Mutating a nanobody against Simiduia AlkB

The target is the alkylated DNA repair dioxygenase AlkB from Simiduia, or possibly one domain of it. The site is largely helical, with an adjoining loop and strand. Every structure and effect described here is a prediction, and none draws on binding measurements.

Target sequence: MNLKYCPEVIELVGGALGYKPDYLAPEAALRLFEHCRSFLDWEQSLVMVYGKAHPIPRLNAWYGDDNISYQYSGTRFLAHAWTPELKSLCLSLNVQLDANFNSVLANFYRSGSDAMGWHSDDEPELGSAPVIACVSVGCERVLRFRHKQRAAPSFGMPLESGSLLVMGAGLQSHWQHSLPRRATAGPRISLTFRQVFKSVDHIA

Starting nanobody: EVQLVESGGGVVQPGGSLRLSCVASRIIGDILVMAWYRQTPGNQRDWLATIDIVFMEFYADSVKGRFTVSRDNAKNTVYLQMNSLRPEDTALYYCRDAEGKYWGQGTLVTVSS

Structure prediction before any mutation:
């Protein structure tokens, strides 16, 4: 259901990926890149590694519906209020994918030196089987995938400017992904849309 | 909640064209995403096209290349230009604000020889 808009579907051991390389026209991708670069509230967040704070090797900005919060690496963030551009893209994706996204995490990889380490989007606030949509603009980069229990070979997906990647239900439970450093690359922005559930619905 | 009125439906032969209109009860310049859907009896509404506040257009594969969505904020109207119509395009057509829950009565398109 959620992958029906993607012409390329990759069935995996535990999950599936959908890929649409021409989701945005080139001029729309360029406009979205320039909008995000110029107007988003970019910051370099800290993560705790072995009890020490380290800046992430990229910039990020978090947007979403009112009072949406998200925990990442032990730090809780409140989403900034939507820009009209990001909100309209979120609404369009919800229509296209029959989804209920209410947030976007923007990541800015300023060069090939910026990266994202191996992880899964499996925080409790995302629910048990999240569907996640990633829109990429700027320089093409390769997103790597590896199976948590080595039940399948690792692989890479080149994410072209203007493309849509949909990570289907169940994928985050079985796979990790990363964006490795490259010797040379131009800037890239990823827009990762997710449904964040309020903690009130998860009574302890 | 914005109310929307669809019009422009009718009977047309295969290969023909129609232009549907969607007029809003309030200024559509504040509406981020407008969407077109269609429905056949006994089925859920199928998404066809969206146009957003920055005039970015998206299409379902079934209509891409044949249908064009457009938006005229000055006339408070969204359009769906339908070309190369096929019998399977016969349906009740709706527009809506993607954020809202309002569904109008729709406008009927019949493609038959």
């Amino acid at each position: 259901m959620n992958l029906k808009y993607c012409p390329e579907v990759i069935e995996l051991v535990g999950g599936a990926l959908g890929y649409k390389p021409d989701y945005l026209a080139p001029e729309a991708a360029l406009r979205l890149f320039e909008h995000c670069r110029s107007f988003l509230d970019w910051e370099q967040s800290l993560v705790m590694v072995y009890g020490k704070a380290h800046p992430i090797p990229r910039l990020n900005a978090w947007y979403g519906d009112d009072n949406i919060s998200y925990q990442y690496s032990g730090t809780r963030f409140l989403a900034h209020a939507w820009t009209p551009e990001l909100k309209s893209l979120c609404l369009s994706l919800n229509v296209q994918l029959d989804a209920n996204f209410n947030s976007v995490l923007a990541n800015f990889y300023r060069s090939g030196s910026d990266a994202m380490g191996w992880h899964s989007d499996d925080e409790p606030e995302l629910g048990s089987a999240p569907v996640i949509a990633c829109v990429s603009v700027g320089c093409e980069r390769v997103l790597r995938f590896r199976h948590k229990q080595r039940a399948a070979p690792s692989f890479g997906m080149p994410l072209e400017s203007g493309s849509l990647l949909v990570m289907g239900a169940g994928l985050q439970s079985h796979w990790q992904h990363s964006l490795p450093r490259r010797a040379t690359a131009g800037p890239r922005i990823s827009l990762t849309f997710r449904q964040v559930f309020k903690s009130v619905d998860h009574i302890a | 909640e914005v109310q929307l009125v669809e019009s422009g439906g009718g009977v047309v032969q295969p290969g023909g064209s129609l232009r549907l209109s969607c007029v809003a009860s309030r200024i559509i310049g504040d509406i981020l995403v407008m969407a077109w859907y269609r429905q056949t009896p006994g089925n859920q509404r199928d998404w066809l096209a969206t146009i957003d506040i920055v005039f970015m257009e998206f299409y379902a594969d079934s209509v891409k290349g044949r249908f064009t969505v457009s938006r005229d904020n000055a006339k408070n109207t969204v359009y769906l230009q339908m070309n190369s119509l096929r019998p399977e395009d016969t349906a009740l057509y709706y527009c809506r604000d993607a954020e809202g829950k309002y569904w109008g009565q729709g406008t009927l398109v019949t493609v038959s020889s």

Numbering is sequential along each chain, not by an antibody scheme. The nanobody initially meets the target's helical stretch from Lys87 to Gln96, along with Tyr5, Ala28 and the loop from Asp22 to Leu24. Each design is made from, and compared with, the best so far, called the working design.

Leu32Asn, in CDR1, gives a poorer predicted binder. The leucine rests against target Lys87 and Leu91, whereas asparagine reaches only Leu91. A shorter, polar side chain probably covers this nonpolar surface less well.

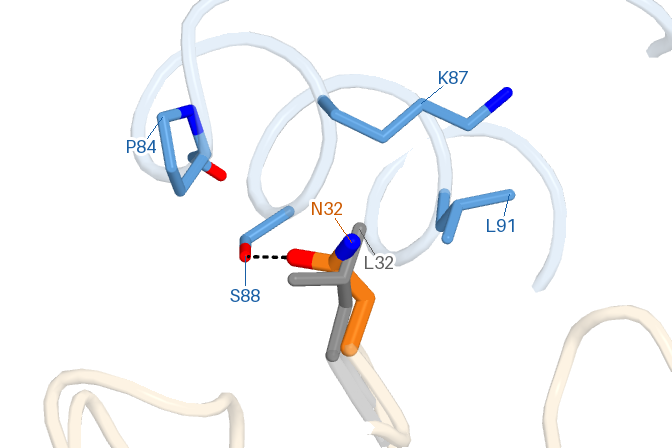
Leu32Asn near target Lys87 and Leu91, with the old side chain gray, the new one orange and target residues blue. Here and below, any dashes link polar atoms that lie close in one sampled model; some don't hold up in repeat predictions, and the text doesn't count them.

Leu32Phe is predicted to be neutral. The ring keeps both of leucine's contacts and adds target Pro84 and Ser88. The position seems to accept a larger hydrophobic group without profiting from it, and leucine stays.

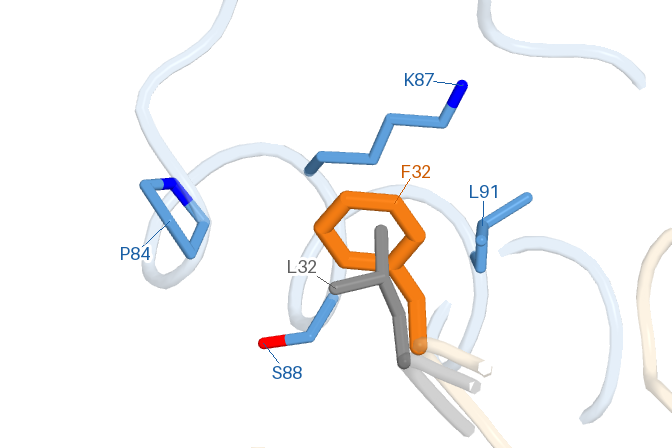
Leu32Phe beside target Pro84, Lys87, Ser88 and Leu91.

Thr50Lys, in CDR2, is expected to reduce affinity sharply. Threonine lies against target Val95, and with lysine the complex cannot be modelled reliably. A long, charged side chain plausibly finds neither room nor a partner there.

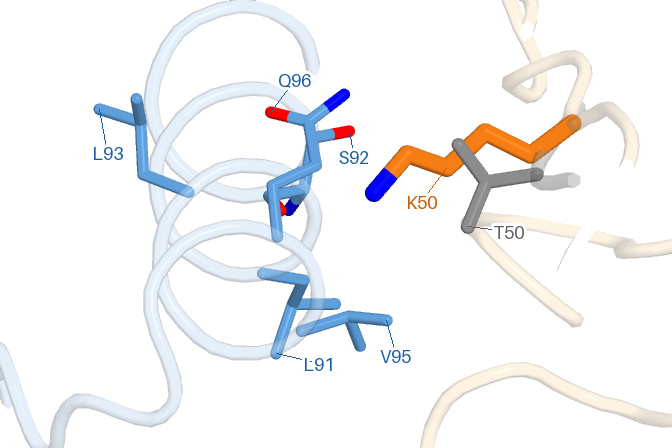
Thr50Lys with target Leu91, Ser92, Val95 and Gln96.

Asp52Gln, also in CDR2, is predicted to be beneficial. Aspartate simply leans on target Ser88. Glutamine keeps that contact and hydrogen bonds to the Ser88 backbone and to Ser92, while binder Phe55 gains contact with target Arg31. The longer, uncharged amide seems better placed to engage the helix. This becomes the working design.

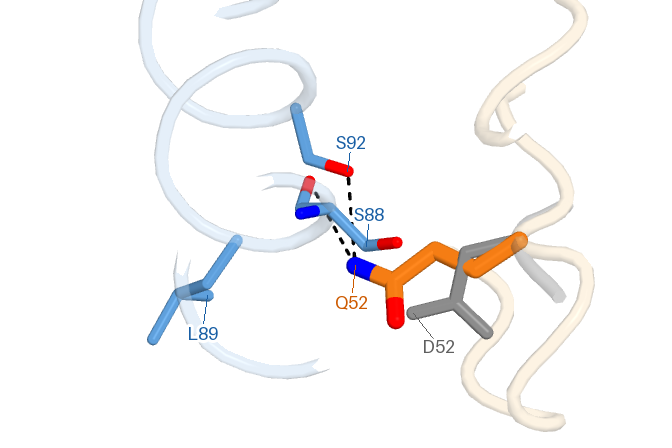
Asp52Gln next to target Ser88, Leu89 and Ser92.

Phe58His, further along CDR2, makes a much poorer predicted binder. Phenylalanine sits among target Tyr23, Leu24, Ser92 and Gln96. Histidine hydrogen bonds to the Tyr23 backbone and Gln96 but leaves Leu24 and Ser92, and binder Gln52 loses its bond to the Ser88 backbone. The new polar contacts apparently cannot replace the nonpolar ring's fit.

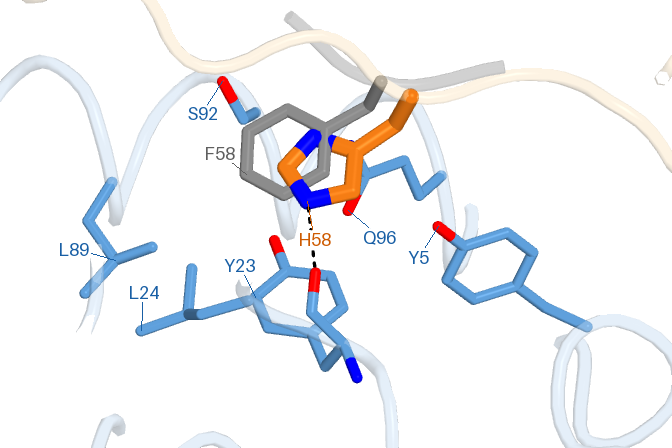
Phe58His among target Tyr23, Leu24, Ser92 and Gln96.

Together, Leu32Ile, Phe58Asp and Tyr59Ile are predicted to be strongly deleterious. Ile32 keeps leucine's contacts and adds target Ser88, while Ile59 loses a marginal contact with target Tyr5. Asp58 hydrogen bonds to target Tyr5 and Gln96 but abandons Tyr23, Leu24 and Ser92. Losing the ring is a likely cause, though the three effects cannot be separated.

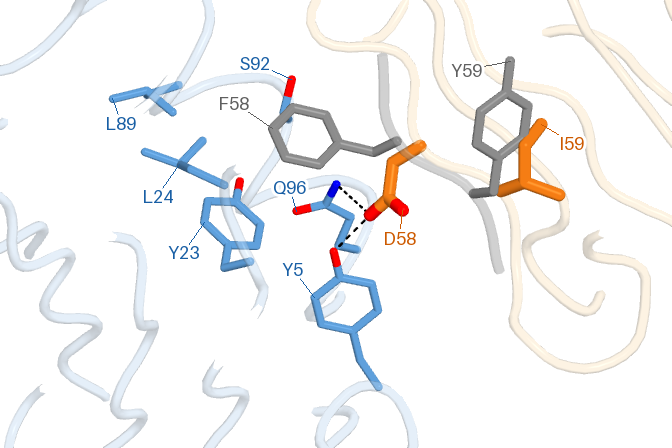
Phe58Asp and Tyr59Ile with target Tyr5, Tyr23, Leu24 and Gln96.

The CDR2 combination Gln52Ala, Val54Ile and Phe55Ser leaves expected affinity about unchanged. Ala52 gives up both hydrogen bonds, and Ser55 only grazes target Ala28 and Arg31, where the ring had rested. Ile54 keeps target Glu85 and trades Pro84 for the target's Leu32. Gains may offset losses, so the glutamine's bonds appear dispensable in this setting. The working design stands.

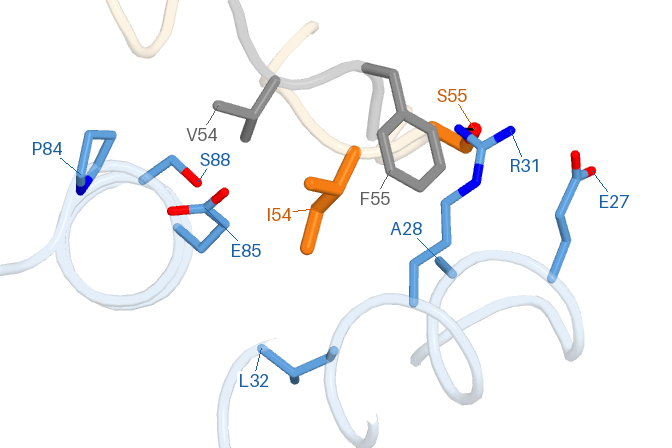
Val54Ile and Phe55Ser near target Ala28, Arg31, Leu32 and Glu85.

With Tyr59Trp, predicted affinity falls steeply. Both rings only brush target Tyr5, and the backbone of binder Phe55 even gains a hydrogen bond to target Arg31. The contacts do not explain the loss.

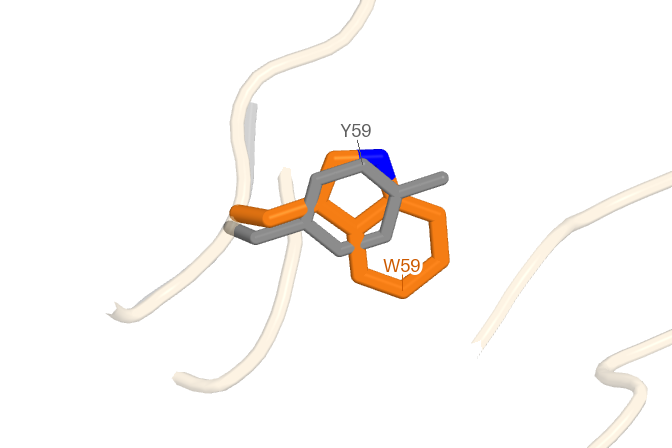
Tyr59Trp, with no target residue close enough to draw.

Val33Trp, in CDR1, is predicted to be highly deleterious. Valine nestles against target Ser88 and Leu91, while tryptophan yields no dependable model of the complex. The indole is probably too large for this spot on the helix.

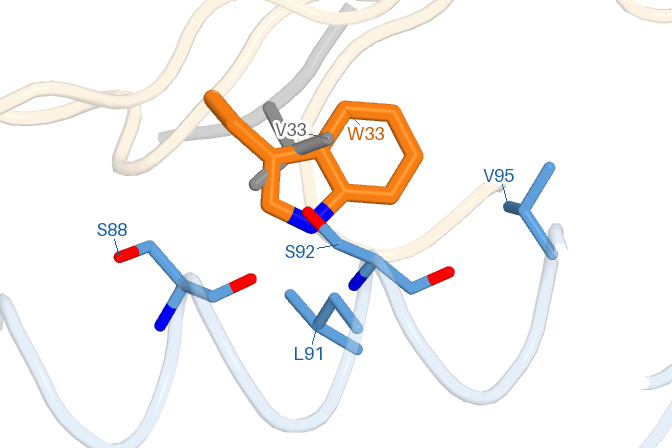
Val33Trp facing target Ser88, Leu91, Ser92 and Val95.

Gln52Asn is expected to reduce affinity. Asparagine still touches target Ser88 but makes neither of glutamine's hydrogen bonds, and binder Phe55 leaves target Arg31. One carbon shorter, the amide seems to fall short with these particular neighbors.

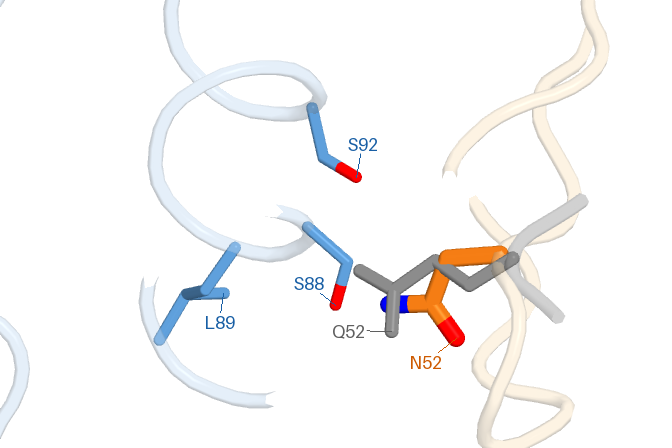
Gln52Asn beside target Ser88, Leu89 and Ser92.

Ile28Thr, in CDR1, produces a better predicted binder. Neither side chain touches the target consistently, although binder Met56 gains contact with the target's Leu32. Any benefit is presumably indirect, and the contacts leave its cause open. Thr28 joins Gln52 in the working design.

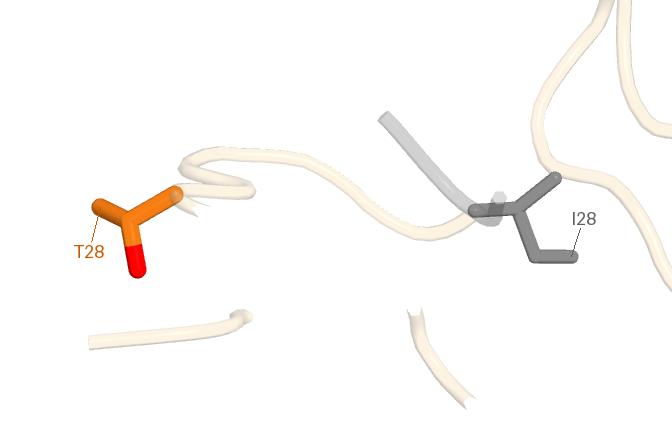
Ile28Thr, with the old binder laid onto the new pose and no target residue close enough to draw.

Met56Phe, in CDR2, is predicted to be deleterious. Both side chains lie against target Leu24, Ala28 and Leu32, but the neighbors shift. Binder Phe55 swaps target Ala28 for His35 and Glu85, and binder Ala35 loses target Val95. Flexible methionine may fit this hydrophobic patch more easily than a rigid ring.

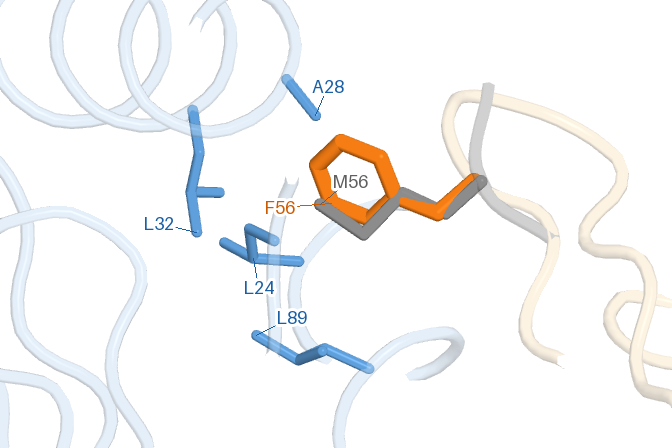
Met56Phe against target Leu24, Ala28, Leu32 and Leu89.

Val54Met is a poorer predicted binder. Valine touches target Pro84 and Glu85, and methionine keeps only Glu85. The hydrogen bond from binder Gln52 to the target's Ser88 backbone moves to the serine side chain, and binder Ala35 and Thr50 each lose a contact. In this background, the longer residue may unsettle the loop.

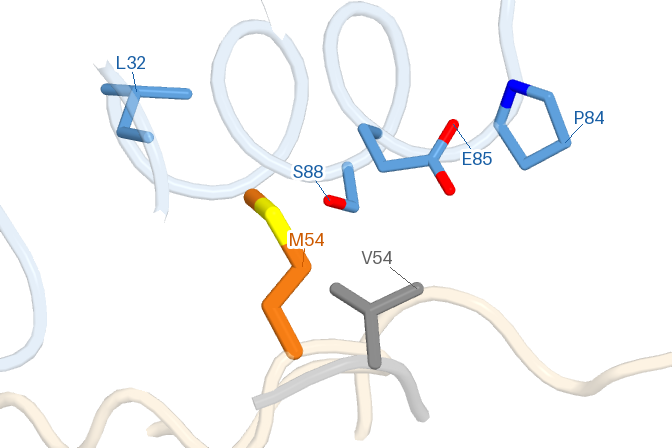
Val54Met near target Leu32, Pro84, Glu85 and Ser88.

Ala98Trp, in CDR3, is expected to reduce affinity greatly. Alanine scarcely reaches target Leu91 and Val95, and with tryptophan no trustworthy binding arrangement emerges. Whatever gap exists is probably too small for an indole.

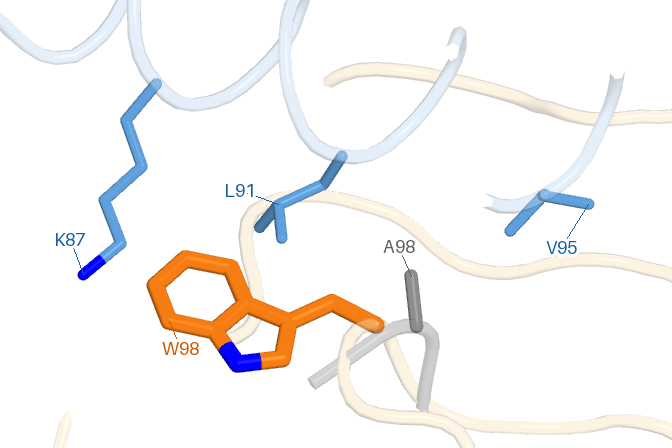
Ala98Trp with target Lys87, Leu91 and Val95.

Gln52Asn, Val54Met and Ala98Val together are expected to enhance affinity. Val98 settles onto target Leu91 and Val95, which alanine hardly reached. Asn52 lacks glutamine's bond to the target's Ser88 backbone but keeps the one to Ser92, and Met54 touches target Leu32 and Glu85. Binder Leu32 and Ile53 gain contacts, while Ala35 and Phe55 lose some.

Asn52 and Met54 were each unfavorable singly, which makes a better hydrophobic fit at position 98 an appealing explanation. However, Val98 is never tested alone, and the mutations may depend on one another. All three enter the working design.

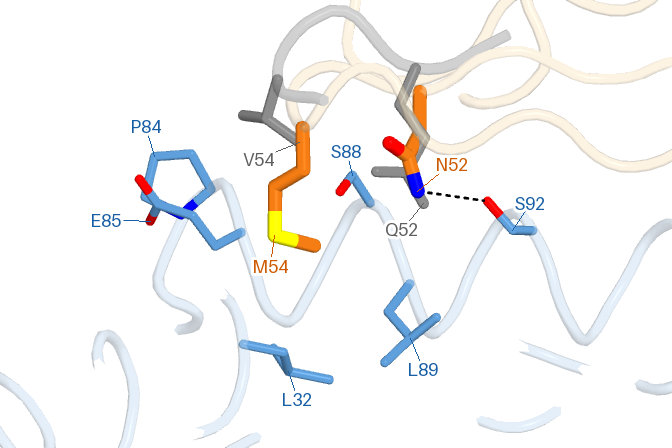
Val54Met and Gln52Asn near target Leu32, Glu85, Ser88 and Ser92.

Combining Met54Val, Met56Ile and Phe58Tyr gives a far poorer predicted binder. Val54 and Ile56 both lose the target's Leu32, and binder Asn52 loses its bond to target Ser92. Tyr58 retains all four of phenylalanine's contacts. Uncovering the target's Leu32 could be the cost, as could accommodating the extra hydroxyl, but no single mutation can be blamed.

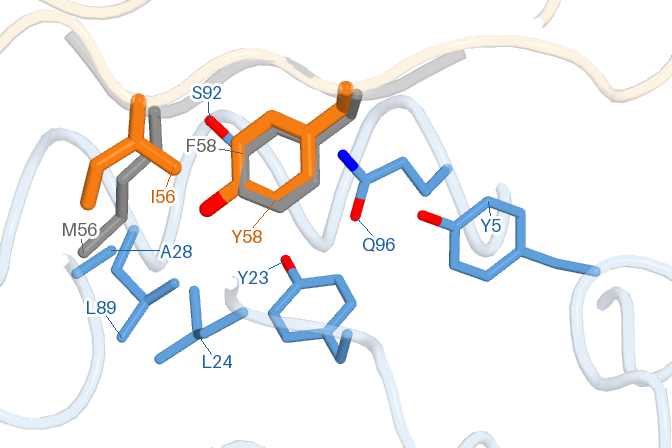
Phe58Tyr and Met56Ile with target Tyr23, Leu24, Ala28 and Gln96.

Asn52Tyr is predicted to be severely deleterious. Asparagine touches target Ser88 and hydrogen bonds to Ser92, whereas tyrosine leaves the binder with no convincing placement. A bulky ring probably cannot fit where smaller or more flexible side chains do.

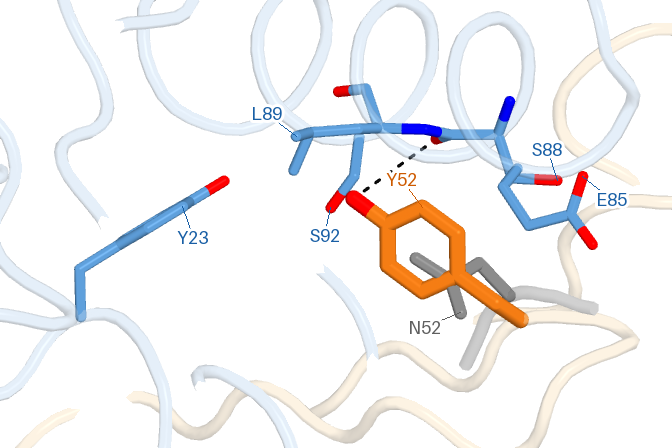
Asn52Tyr among target Tyr23, Ser88, Leu89 and Ser92.

The best design overall carries Ile28Thr, Asp52Asn, Val54Met and Ala98Val. It is a much better predicted binder than the starting nanobody, and its interface is modelled with confidence.

Final nanobody: EVQLVESGGGVVQPGGSLRLSCVASRITGDILVMAWYRQTPGNQRDWLATINIMFMEFYADSVKGRFTVSRDNAKNTVYLQMNSLRPEDTALYYCRDVEGKYWGQGTLVTVSS

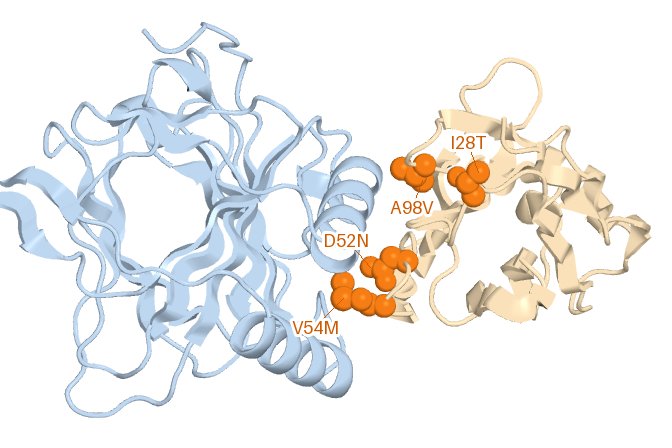
The final complex, with the target pale blue, the binder pale orange and side chains that differ from the start as orange spheres.

The predictions favor closely fitted hydrophobic side chains along the target's helix. On the binder, these are leucine or phenylalanine at 32, and valine at 33 and probably 98, all against target Leu91. Binder Phe58 is preferred beside target Tyr23 and Leu24, and Met56 over target Leu24, Ala28 and Leu32. Binder position 52 does well with an amide reaching target Ser92, though the better length depends on the accompanying mutations, as does the value of Met54. Away from the interface, threonine is favored at binder position 28.

Binder Trp47 covers target Tyr5, Val95 and Gln96, while binder Lys64 and Glu99 form salt bridges with target Asp22 and Lys87, respectively. These contacts appear in both the starting and final models, but their importance is untested.

The predictions argue against bulky rings at binder positions 33, 52 and 98, lysine at 50, phenylalanine at 56, tryptophan at 59, and polar replacements at 32 or 58. At this site, extra hydrogen bonds seem a poor exchange for a well-seated nonpolar side chain.